# Nanobody mutants against a bacterial DUF1844 domain-containing protein

This site on a bacterial DUF1844 domain-containing protein posed a problem of mixed chemistry. Its helices displayed aromatic rings among acidic and other polar side chains, and an adjoining loop offered prolines, aliphatic groups, a lysine and exposed backbone. A binder had to cover the nonpolar surface without stranding the polar groups away from water or a hydrogen-bond partner.

The target sequence, possibly one domain of the protein: MEENLFIFVVSFFTEWGWQVLGKVPNPLTGKTEKNLVLARRVIDILGMLQQKTQNNLTKDEERVISAAIAELQLNYVDEAKKERISKEGGISDNEQKESSEKTE

The starting nanobody (VHH): EVQLVESGGGVVQPGGSLRLSCAASGFTFGYFSMYWYRQAAGIERELIASIMKFGTAGYVDSVKGRFTISRDNSENTMYLQMNSLRAEDTGLYYCARLISLGPTSSSDNVDDYYYWGQGTLVTVSS

Predicted complex (target, then binder):
Amino acid sequence: MEENLFIFVVSFFTEWGWQVLGKVPNPLTGKTEKNLVLARRVIDILGMLQQKTQNNLTKDEERVISAAIAELQLNYVDEAKKERISKEGGISDNEQKESSEKTE
Amino acid sequence: EVQLVESGGGVVQPGGSLRLSCAASGFTFGYFSMYWYRQAAGIERELIASIMKFGTAGYVDSVKGRFTISRDNSENTMYLQMNSLRAEDTGLYYCARLISLGPTSSSDNVDDYYYWGQGTLVTVSS
């Protein structure tokens, strides 16, 4: 039985994506924390991997990375919308965020 | 179809031991990290142990040193050895695997991000 390192790498980033989107706990601590900057970066990394492996993946490998990107992106957009709404509805000067709040 | 079946639960005295098993089917077991959650009455499910696809194990503080998670990829089975059991360990124990596709819409419910087994009941009482 031979390991598929591409699938392992995709799964690693997908699992990390869910953690930083705040959807599942950190497996080492059991605590849930959201970091949308890191979530964006995870999605971008997967996109880069997909682009650089174009035409060089099996059908199953392509399906896996495509599904991972689509799902993480859907949830990222939702979480970014929630954060924007939360800032507008319950403004707090003590919670400083990056100046690029409007960027995807 | 992903299926997870827990077994090994039962009634045990404080200080006792139990070994839980999770039989997995419908996916390539070795490609995925696996998780044990538990749920006491009236409380949300809580993560208690994890075993990564590369073999690294994680534990929450309340079980560290008492519980050991392991996996046998050739048997498609994950295990949880529970020692020095306490009354507060009583609950339904679930094995879990992260989903490949999320729910149709975004959710804040952790339950929506895993495939779950049916659970196996562990009761620690005298």
């Amino acid at each position: 039985m031979e390991e598929n390192l591409f699938i392992f790498v995709v799964s690693f980033f997908t699992e990390w994506g869910w953690q930083v989107l705040g959807k599942v706990p950190n497996p080492l601590t059991g605590k849930t924390e959201k970091n949308l900057v890191l979530a964006r970066r995870v999605i971008d990394i997967l996109g880069m991997l997909q682009q650089k492996t174009q035409n060089n993946l099996t059908k199953d490998e392509e399906r896996v990375i495509s599904a991972a990107i689509a799902e993480l992106q859907l949830n990222y957009v939702d979480e970014a919308k929630k954060e924007r709404i939360s800032k507008e509805g319950g403004i707090s000067d003590n919670e400083q965020k990056e100046s690029s709040e409007k960027t995807e | 179809e992903v299926q997870l079946v827990e077994s090994g639960g039962g009634v045990v005295q404080p200080g006792g031991s139990l070994r839980l098993s999770c039989a997995a089917s419908g996916f390539t077991f070795g490609y995925f990290s696996m998780y044990w959650y538990r749920q006491a009455a009236g409380i949300e499910r809580e993560l208690i142990a994890s075993i990564m696809k590369f073999g690294t194990a994680g534990y929450v503080d309340s079980v560290k040193g008492r519980f050991t998670i392991s996996r046998d990829n050739s048997e498609n089975t994950m295990y949880l050895q529970m020692n020095s059991l306490r009354a507060e360990d009583t609950g339904l124990y679930y094995c879990a695997r992260l989903i490949s596709l999320g729910p149709t819409s975004s959710s804040d419910n952790v339950d929506d991000y895993y495939y779950w087994g049916q659970g196996t009941l562990v009761t620690v009482s005298s």

Nothing here was measured: the structures were predicted, and every binding outcome was inferred from them. Residues are numbered sequentially along each chain, without an antibody numbering scheme. All mutations were in the binder, and each mutant was built on and compared with the reference, meaning the best design up to that point.

1. Y31L, in CDR1, was predicted to boost binding. The tyrosine had rested against target N4 and F8. The leucine kept F8 and met target E3 and I7 in place of N4, while binder K53 gained a contact with target F12. A compact, branched side chain probably suited the nonpolar patch formed by target I7 and F8 better than a ring with a polar tip. This mutant became the reference.

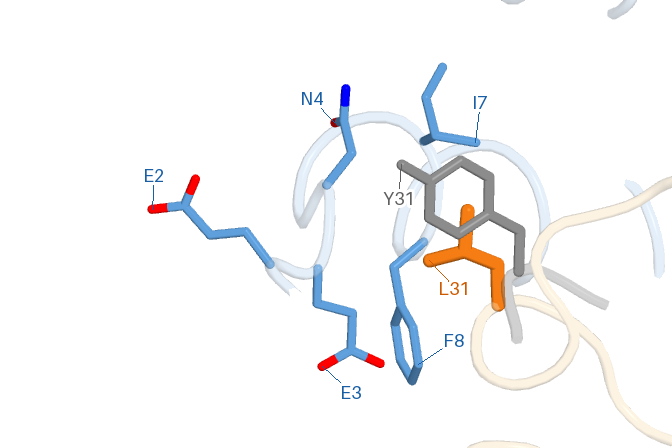
Y31L near target E3, N4, I7 and F8, with the old side chain in gray, the new one in orange and target residues in blue. Only one of the repeated predictions is pictured each time, with dashes for its possible hydrogen bonds; the description keeps to bonds found in a majority of the models.

2. D108F/V110M, in CDR3, scored below the reference. Binder D108 had formed salt bridges with target K23 and K82, despite lying near the like charge of target E79. The phenylalanine only grazed K82. The methionine kept the valine's contact with target V24 and added P25, but binder S106 lost its hydrogen bond to target N75. Removing a charge paired with two lysines was the likeliest cost, though neither mutation was tested alone. Both were dropped.

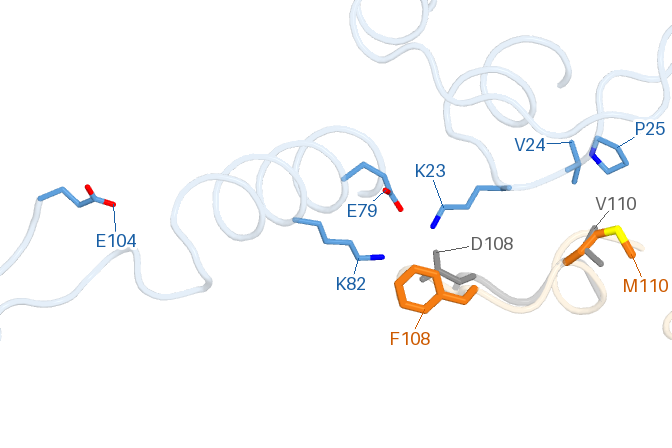
D108F/V110M with target K23, V24, P25, E79 and K82.

3. P103R/V110S, in CDR3, outperformed the reference in silico. The proline had hardly reached target E71, whereas the arginine hydrogen-bonded to it through its backbone; unlike proline, arginine has a backbone NH to donate. The serine exchanged the valine's packing against target V24 for a hydrogen bond to the backbone of target K23. Elsewhere, binder S33 gained a backbone hydrogen bond to target E15, and binder I99 gained both packing and a backbone hydrogen bond with target W18. The added bonds may have outweighed the loss of the salt bridge from binder D108 to target K23, but the credit could not be divided between the mutations. Both were carried forward.

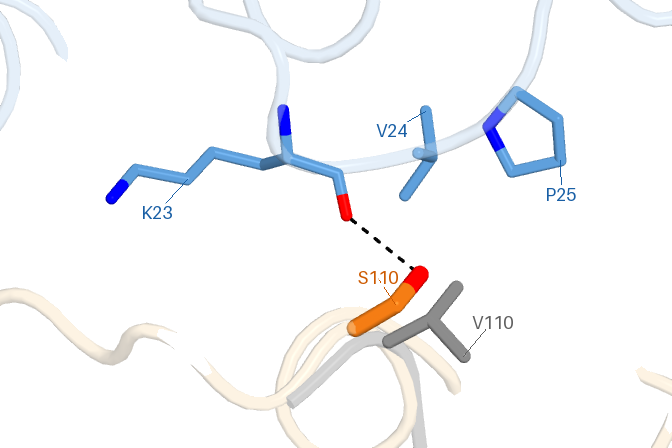
V110S beside target K23, V24 and P25.

4. M52L/K53Q, in CDR2, was expected to be a stronger binder than the reference. The methionine had lain against target P27, and the leucine covered both P27 and L28. The glutamine preserved the lysine's packing against target F8 and F12 and its hydrogen bond to the F8 backbone. Hydrogen bonds to target S11 were lost from binder position 53 and the L31 backbone, while binder D108 regained its salt bridge with target K23. Broader coverage of the nonpolar loop, or a neutral residue beside the aromatic rings, could have explained the gain. The pair joined the reference.

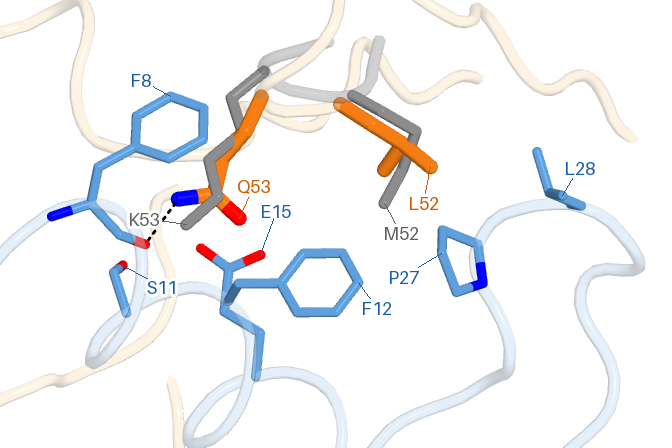
M52L/K53Q with target F8, S11, F12, P27 and L28.

5. G30S/T104S, in CDR1 and CDR3, scored about level with the reference. The glycine had brushed target M1, E3 and F8, and its replacement brushed only F8. Binder position 104 went from no stable contact to a faint one with target E71. Binder L31 picked up target N4, while packing was lost between binder L47 and target P27 and between binder Y113 and target N75. Both mutated positions appeared peripheral, and neither change was kept.

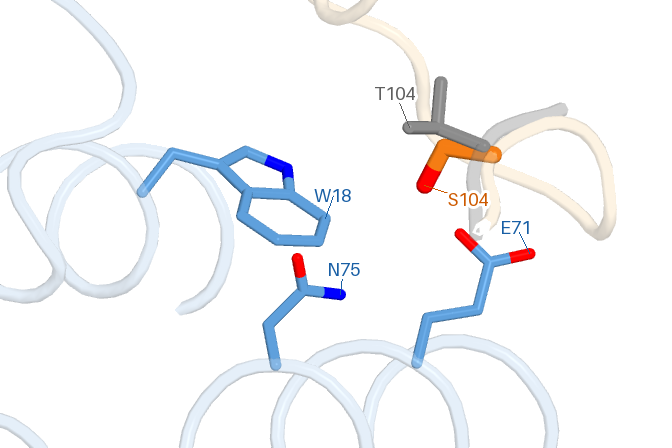
T104S with target W18, E71 and N75.

6. G30S alone was predicted to leave binding essentially unchanged. The glycine's glancing contacts with target M1, E3 and F8 again narrowed to F8, this time with no shifts elsewhere. There seemed to be room for a small side chain here, but little for it to do. The reference kept its glycine.

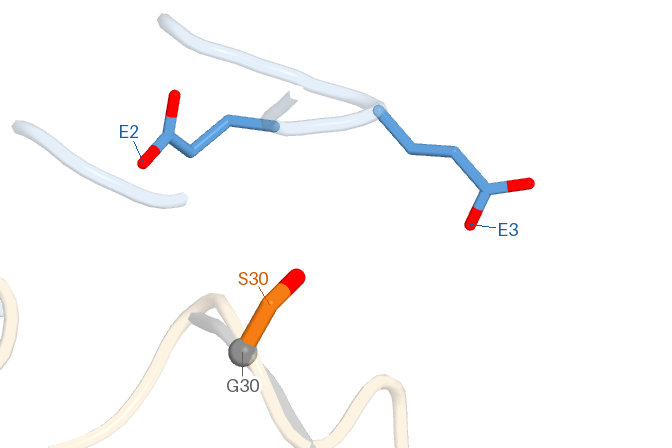
G30S near target E2 and E3.

7. T104S alone performed on a par with the reference in silico. The threonine had no persistent partner, and the serine merely skimmed target E71 and L74. Binder Y113 again lost its packing against target N75, at no evident cost. The two single mutants suggested that mutant 5 had not concealed a gain cancelled by a loss. T104S was set aside.

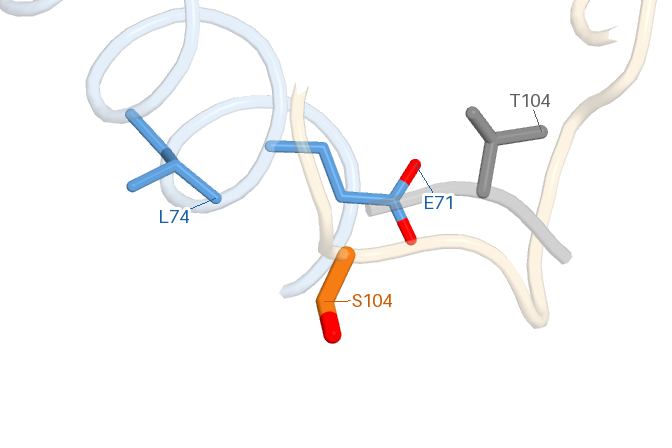
T104S near target E71 and L74, with the old binder superimposed on the new pose.

8. Y113Q, in CDR3, was predicted to diminish binding sharply. The tyrosine had nestled against target W18, K23, V24 and N75 and hydrogen-bonded to N75, whereas the glutamine retained only V24. Binder S106 also lost its packing against target N75 and D78, and binder S110 lost its bond to the target K23 backbone. The broad ring apparently both bridged the target's helices and loop and braced the surrounding CDR3, which a flexible amide could not do. The tyrosine stayed.

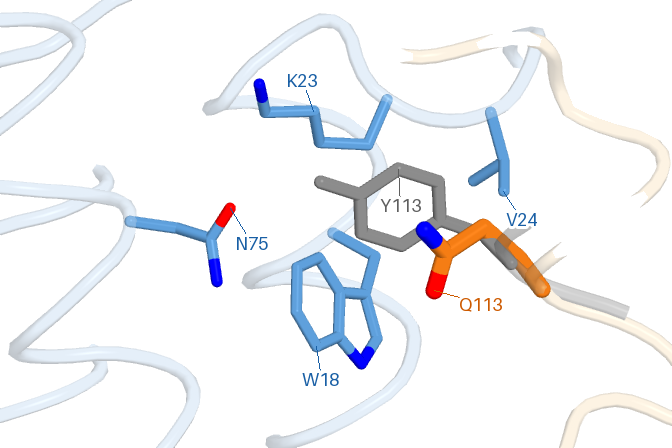
Y113Q among target W18, K23, V24 and N75.

9. G58D/S110A, in CDR2 and CDR3, scored far below the reference. The glycine had lightly touched target P27 and L28. The aspartate pressed against L28, but binder L47 and L52 stopped packing against target P27, and binder S50 lost its hydrogen bond to that residue's backbone. The alanine, lacking a hydroxyl, gave up the bond to the target K23 backbone and only grazed K23 and V24. A charge beside the nonpolar loop, the missing hydroxyl or both may have been responsible. The pair was discarded.

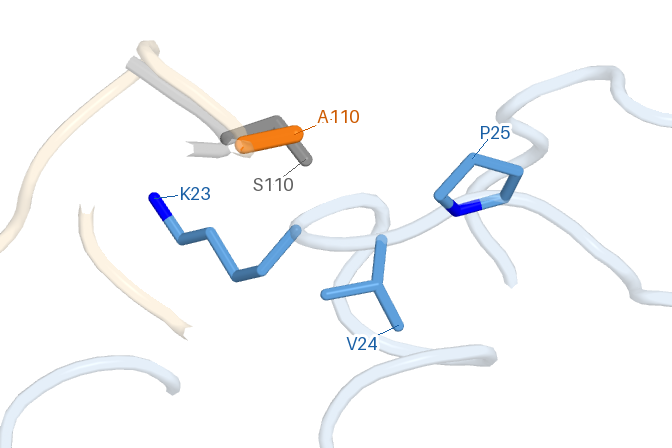
S110A beside target K23, V24 and P25.

10. L31Y/S110V, which restored two starting residues, underperformed the reference in silico. The tyrosine kept the leucine's contacts with target E3, I7 and F8, and added packing against target N4 and a hydrogen bond to its backbone. The valine lay against target V24 but could not replace the serine's bond to the K23 backbone. Binder L47 lost its packing with target P27, as did binder S106 and Y113 with target N75. The extra contacts at position 31 thus did not yield a better design overall, and the reference retained L31 and S110.

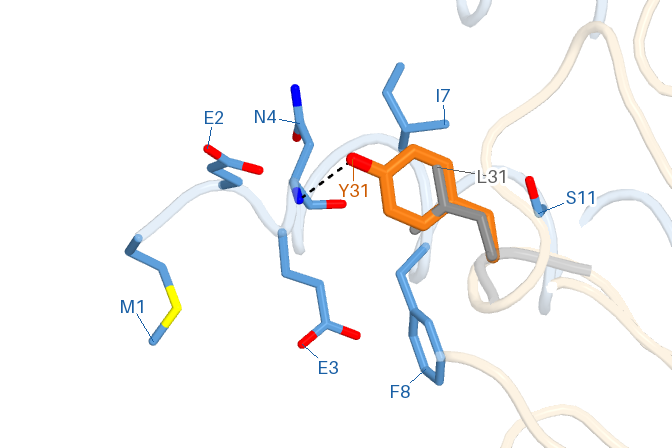
L31Y with target E3, N4, I7, F8 and S11.

11. I99Y, in CDR3, was expected to bind about as well as the reference. The isoleucine had leaned on target W18, while the tyrosine engaged it through a backbone hydrogen bond. The backbone of binder L31 also regained its bond to target S11. A main-chain bond needs no particular side chain, so the larger ring seemed to add nothing of its own. It was not adopted.

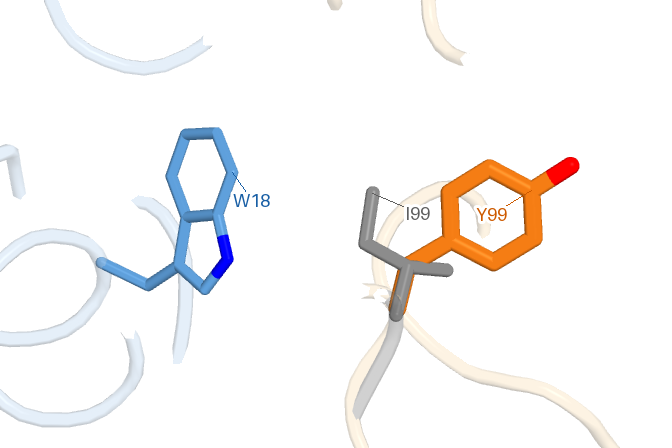
I99Y next to target W18.

12. S33T/G58I, in CDR1 and CDR2, was expected to be a much weaker binder. The threonine kept the side-chain hydrogen bond to target E15 but lost the backbone one. The isoleucine made fuller contact with target P27 and L28 than the glycine had, yet binder S50 lost its bond to the P27 backbone. Binder L31 and F32 also lost their packing against target F8 and S11, respectively. The S50 bond had broken in mutant 9 too, hinting that bulk at position 58 disturbed the fit of the target loop, although S33T could have shared the blame. Neither was kept.

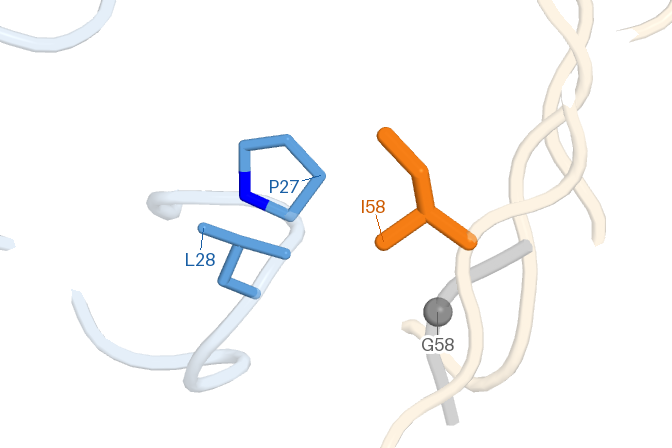
G58I beside target P27 and L28.

13. F54M, in CDR2, scored about the same as the reference. The phenylalanine had contacted target F8 and F12, and the methionine reached only F8. Binder L47 lost contact with target P27, while the binder L31 backbone gained a bond to target S11. A flexible nonpolar side chain seemed an adequate substitute for the ring, but it offered no advantage and was not carried forward.

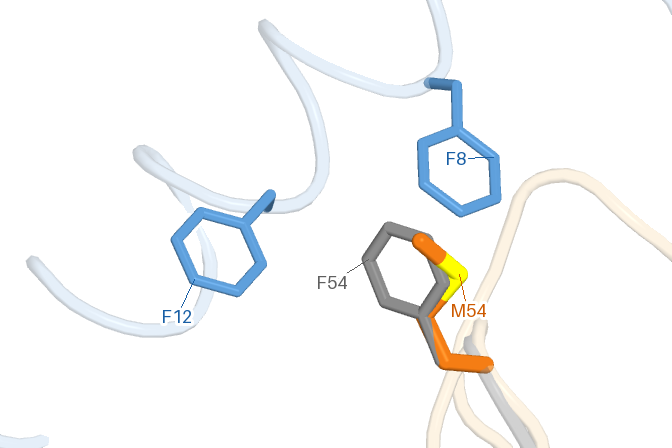
F54M with target F8 and F12.

14. I99V/T104P, in CDR3, roughly matched the reference in silico. The shorter valine reduced the isoleucine's packing against target W18 to a slight touch, and the proline just reached target L74, where the threonine had made no lasting contact. Binder L31 and L47 showed the same changes as in mutant 13. Together with mutants 7 and 11, this suggested that positions 99 and 104 were tolerant. The reference was unchanged.

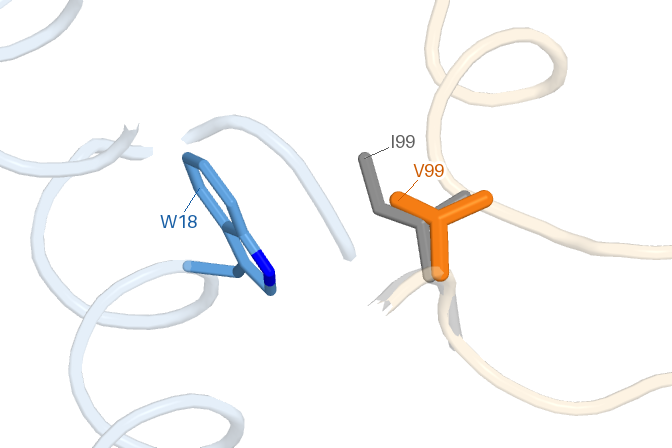
I99V next to target W18.

15. G58V/Y113T, in CDR2 and CDR3, underperformed the reference by a wide margin in silico. The glycine had sat lightly by target P27 and L28, and the tyrosine had engaged target W18, K23, V24 and N75. The mutant could not be placed reliably on the target, so there were no new contacts to explain the result. Losing the tyrosine had been costly on its own in mutant 8, and the valine's share remained unknown. Both mutations were dropped.

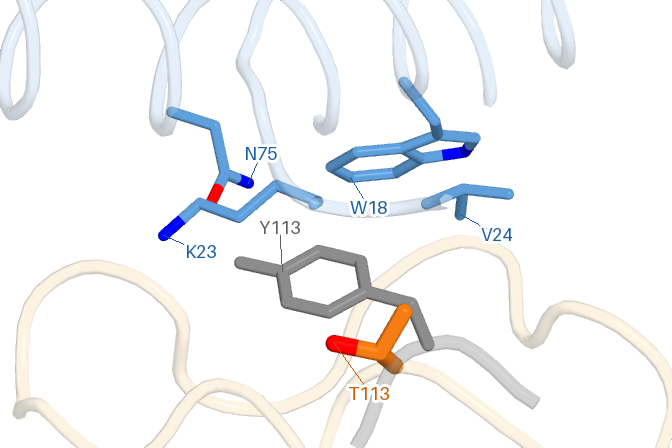
Y113T with target W18, K23, V24 and N75.

16. S107E/Y114L, in CDR3, was predicted to diminish binding greatly. The serine's backbone had hydrogen-bonded to target K23, which the glutamate scarcely touched despite its complementary charge. The tyrosine had rested on target V24, whereas the leucine found no stable partner. Binder S110 gained contact with V24, but binder S106 lost its packing against target N75 and D78, as did binder L47 against target P27. Either mutation may have unsettled CDR3, and neither was retained.

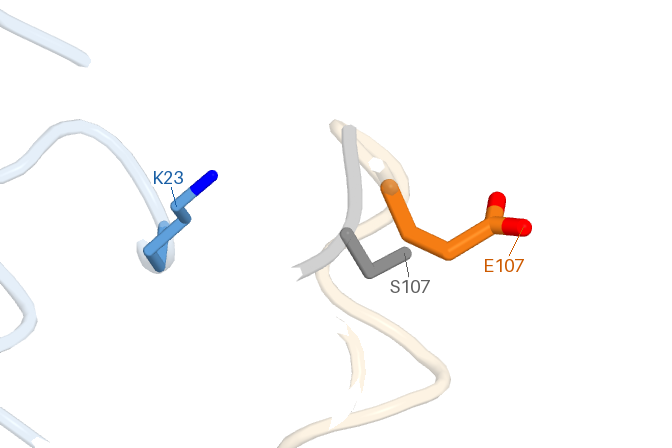
S107E near target K23.

17. S50F, in CDR2, scored far below the reference. The serine had both fitted against target P27 and hydrogen-bonded to its backbone, and the phenylalanine kept only the packing. Binder L52 lost contact with P27, while binder Q53 lost its bond to the target F8 backbone and its contact with F12. Besides removing the hydroxyl, the large ring probably pushed neighboring CDR2 residues out of position. The serine stayed.

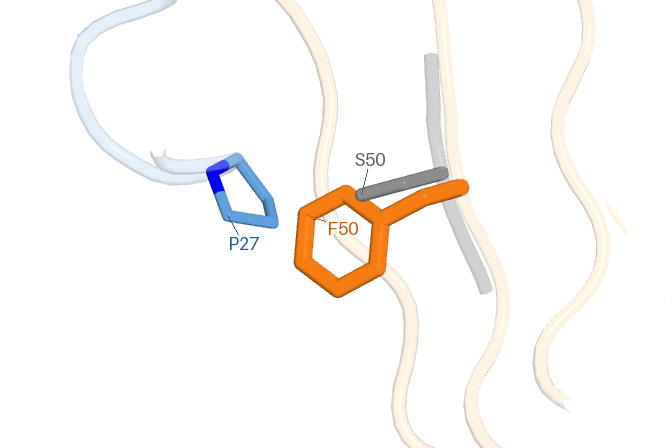
S50F beside target P27.

The best design was mutant 4, which carried Y31L/M52L/K53Q/P103R/V110S relative to the starting nanobody. It scored far above the start, and its interface was predicted with confidence.

Its sequence: EVQLVESGGGVVQPGGSLRLSCAASGFTFGLFSMYWYRQAAGIERELIASILQFGTAGYVDSVKGRFTISRDNSENTMYLQMNSLRAEDTGLYYCARLISLGRTSSSDNSDDYYYWGQGTLVTVSS

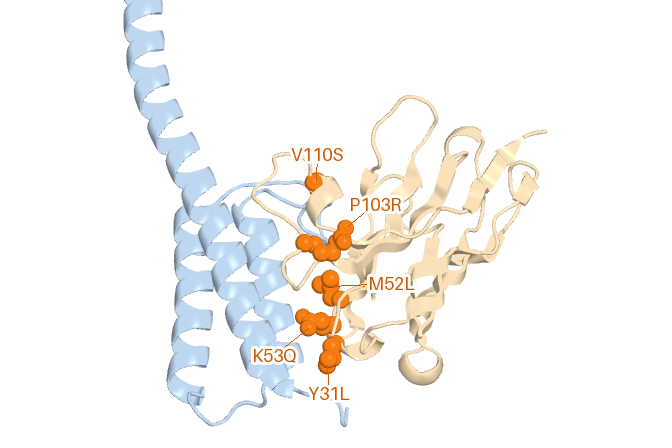
The final complex, with the target in pale blue, the binder in pale orange and the side chains that differ from the start as orange spheres.

Overall, the predictions favored a binder that held the target loop from K23 to L28 with both packing and hydrogen bonds to its backbone. The clearest preferences, each shown by a single mutation, were tyrosine at binder position 113, spanning target W18, K23, V24 and N75, and a small hydroxyl-bearing serine at 50, bonded to target P27. Paired mutations gave less direct support for binder S107 and S110 at target K23, an acidic D108 between target K23 and K82, an aromatic Y114 on target V24, and an aliphatic L52 over target P27 and L28.

On the helices, the predictions favored leucine over tyrosine at binder position 31, against target I7 and F8. The favored design also placed a neutral Q53 by target F8 and F12, a small S33 at target E15, and the backbone of R103 at target E71, though none of these was tested alone. Binder positions 30, 54, 99 and 104 accepted the replacements tried without gain. The changes to avoid, by these predictions, were removing the ring at 113, adding bulk at 50 and, less certainly, replacing the glycine at 58 or trading the polar contacts at 108 and 110 for nonpolar side chains.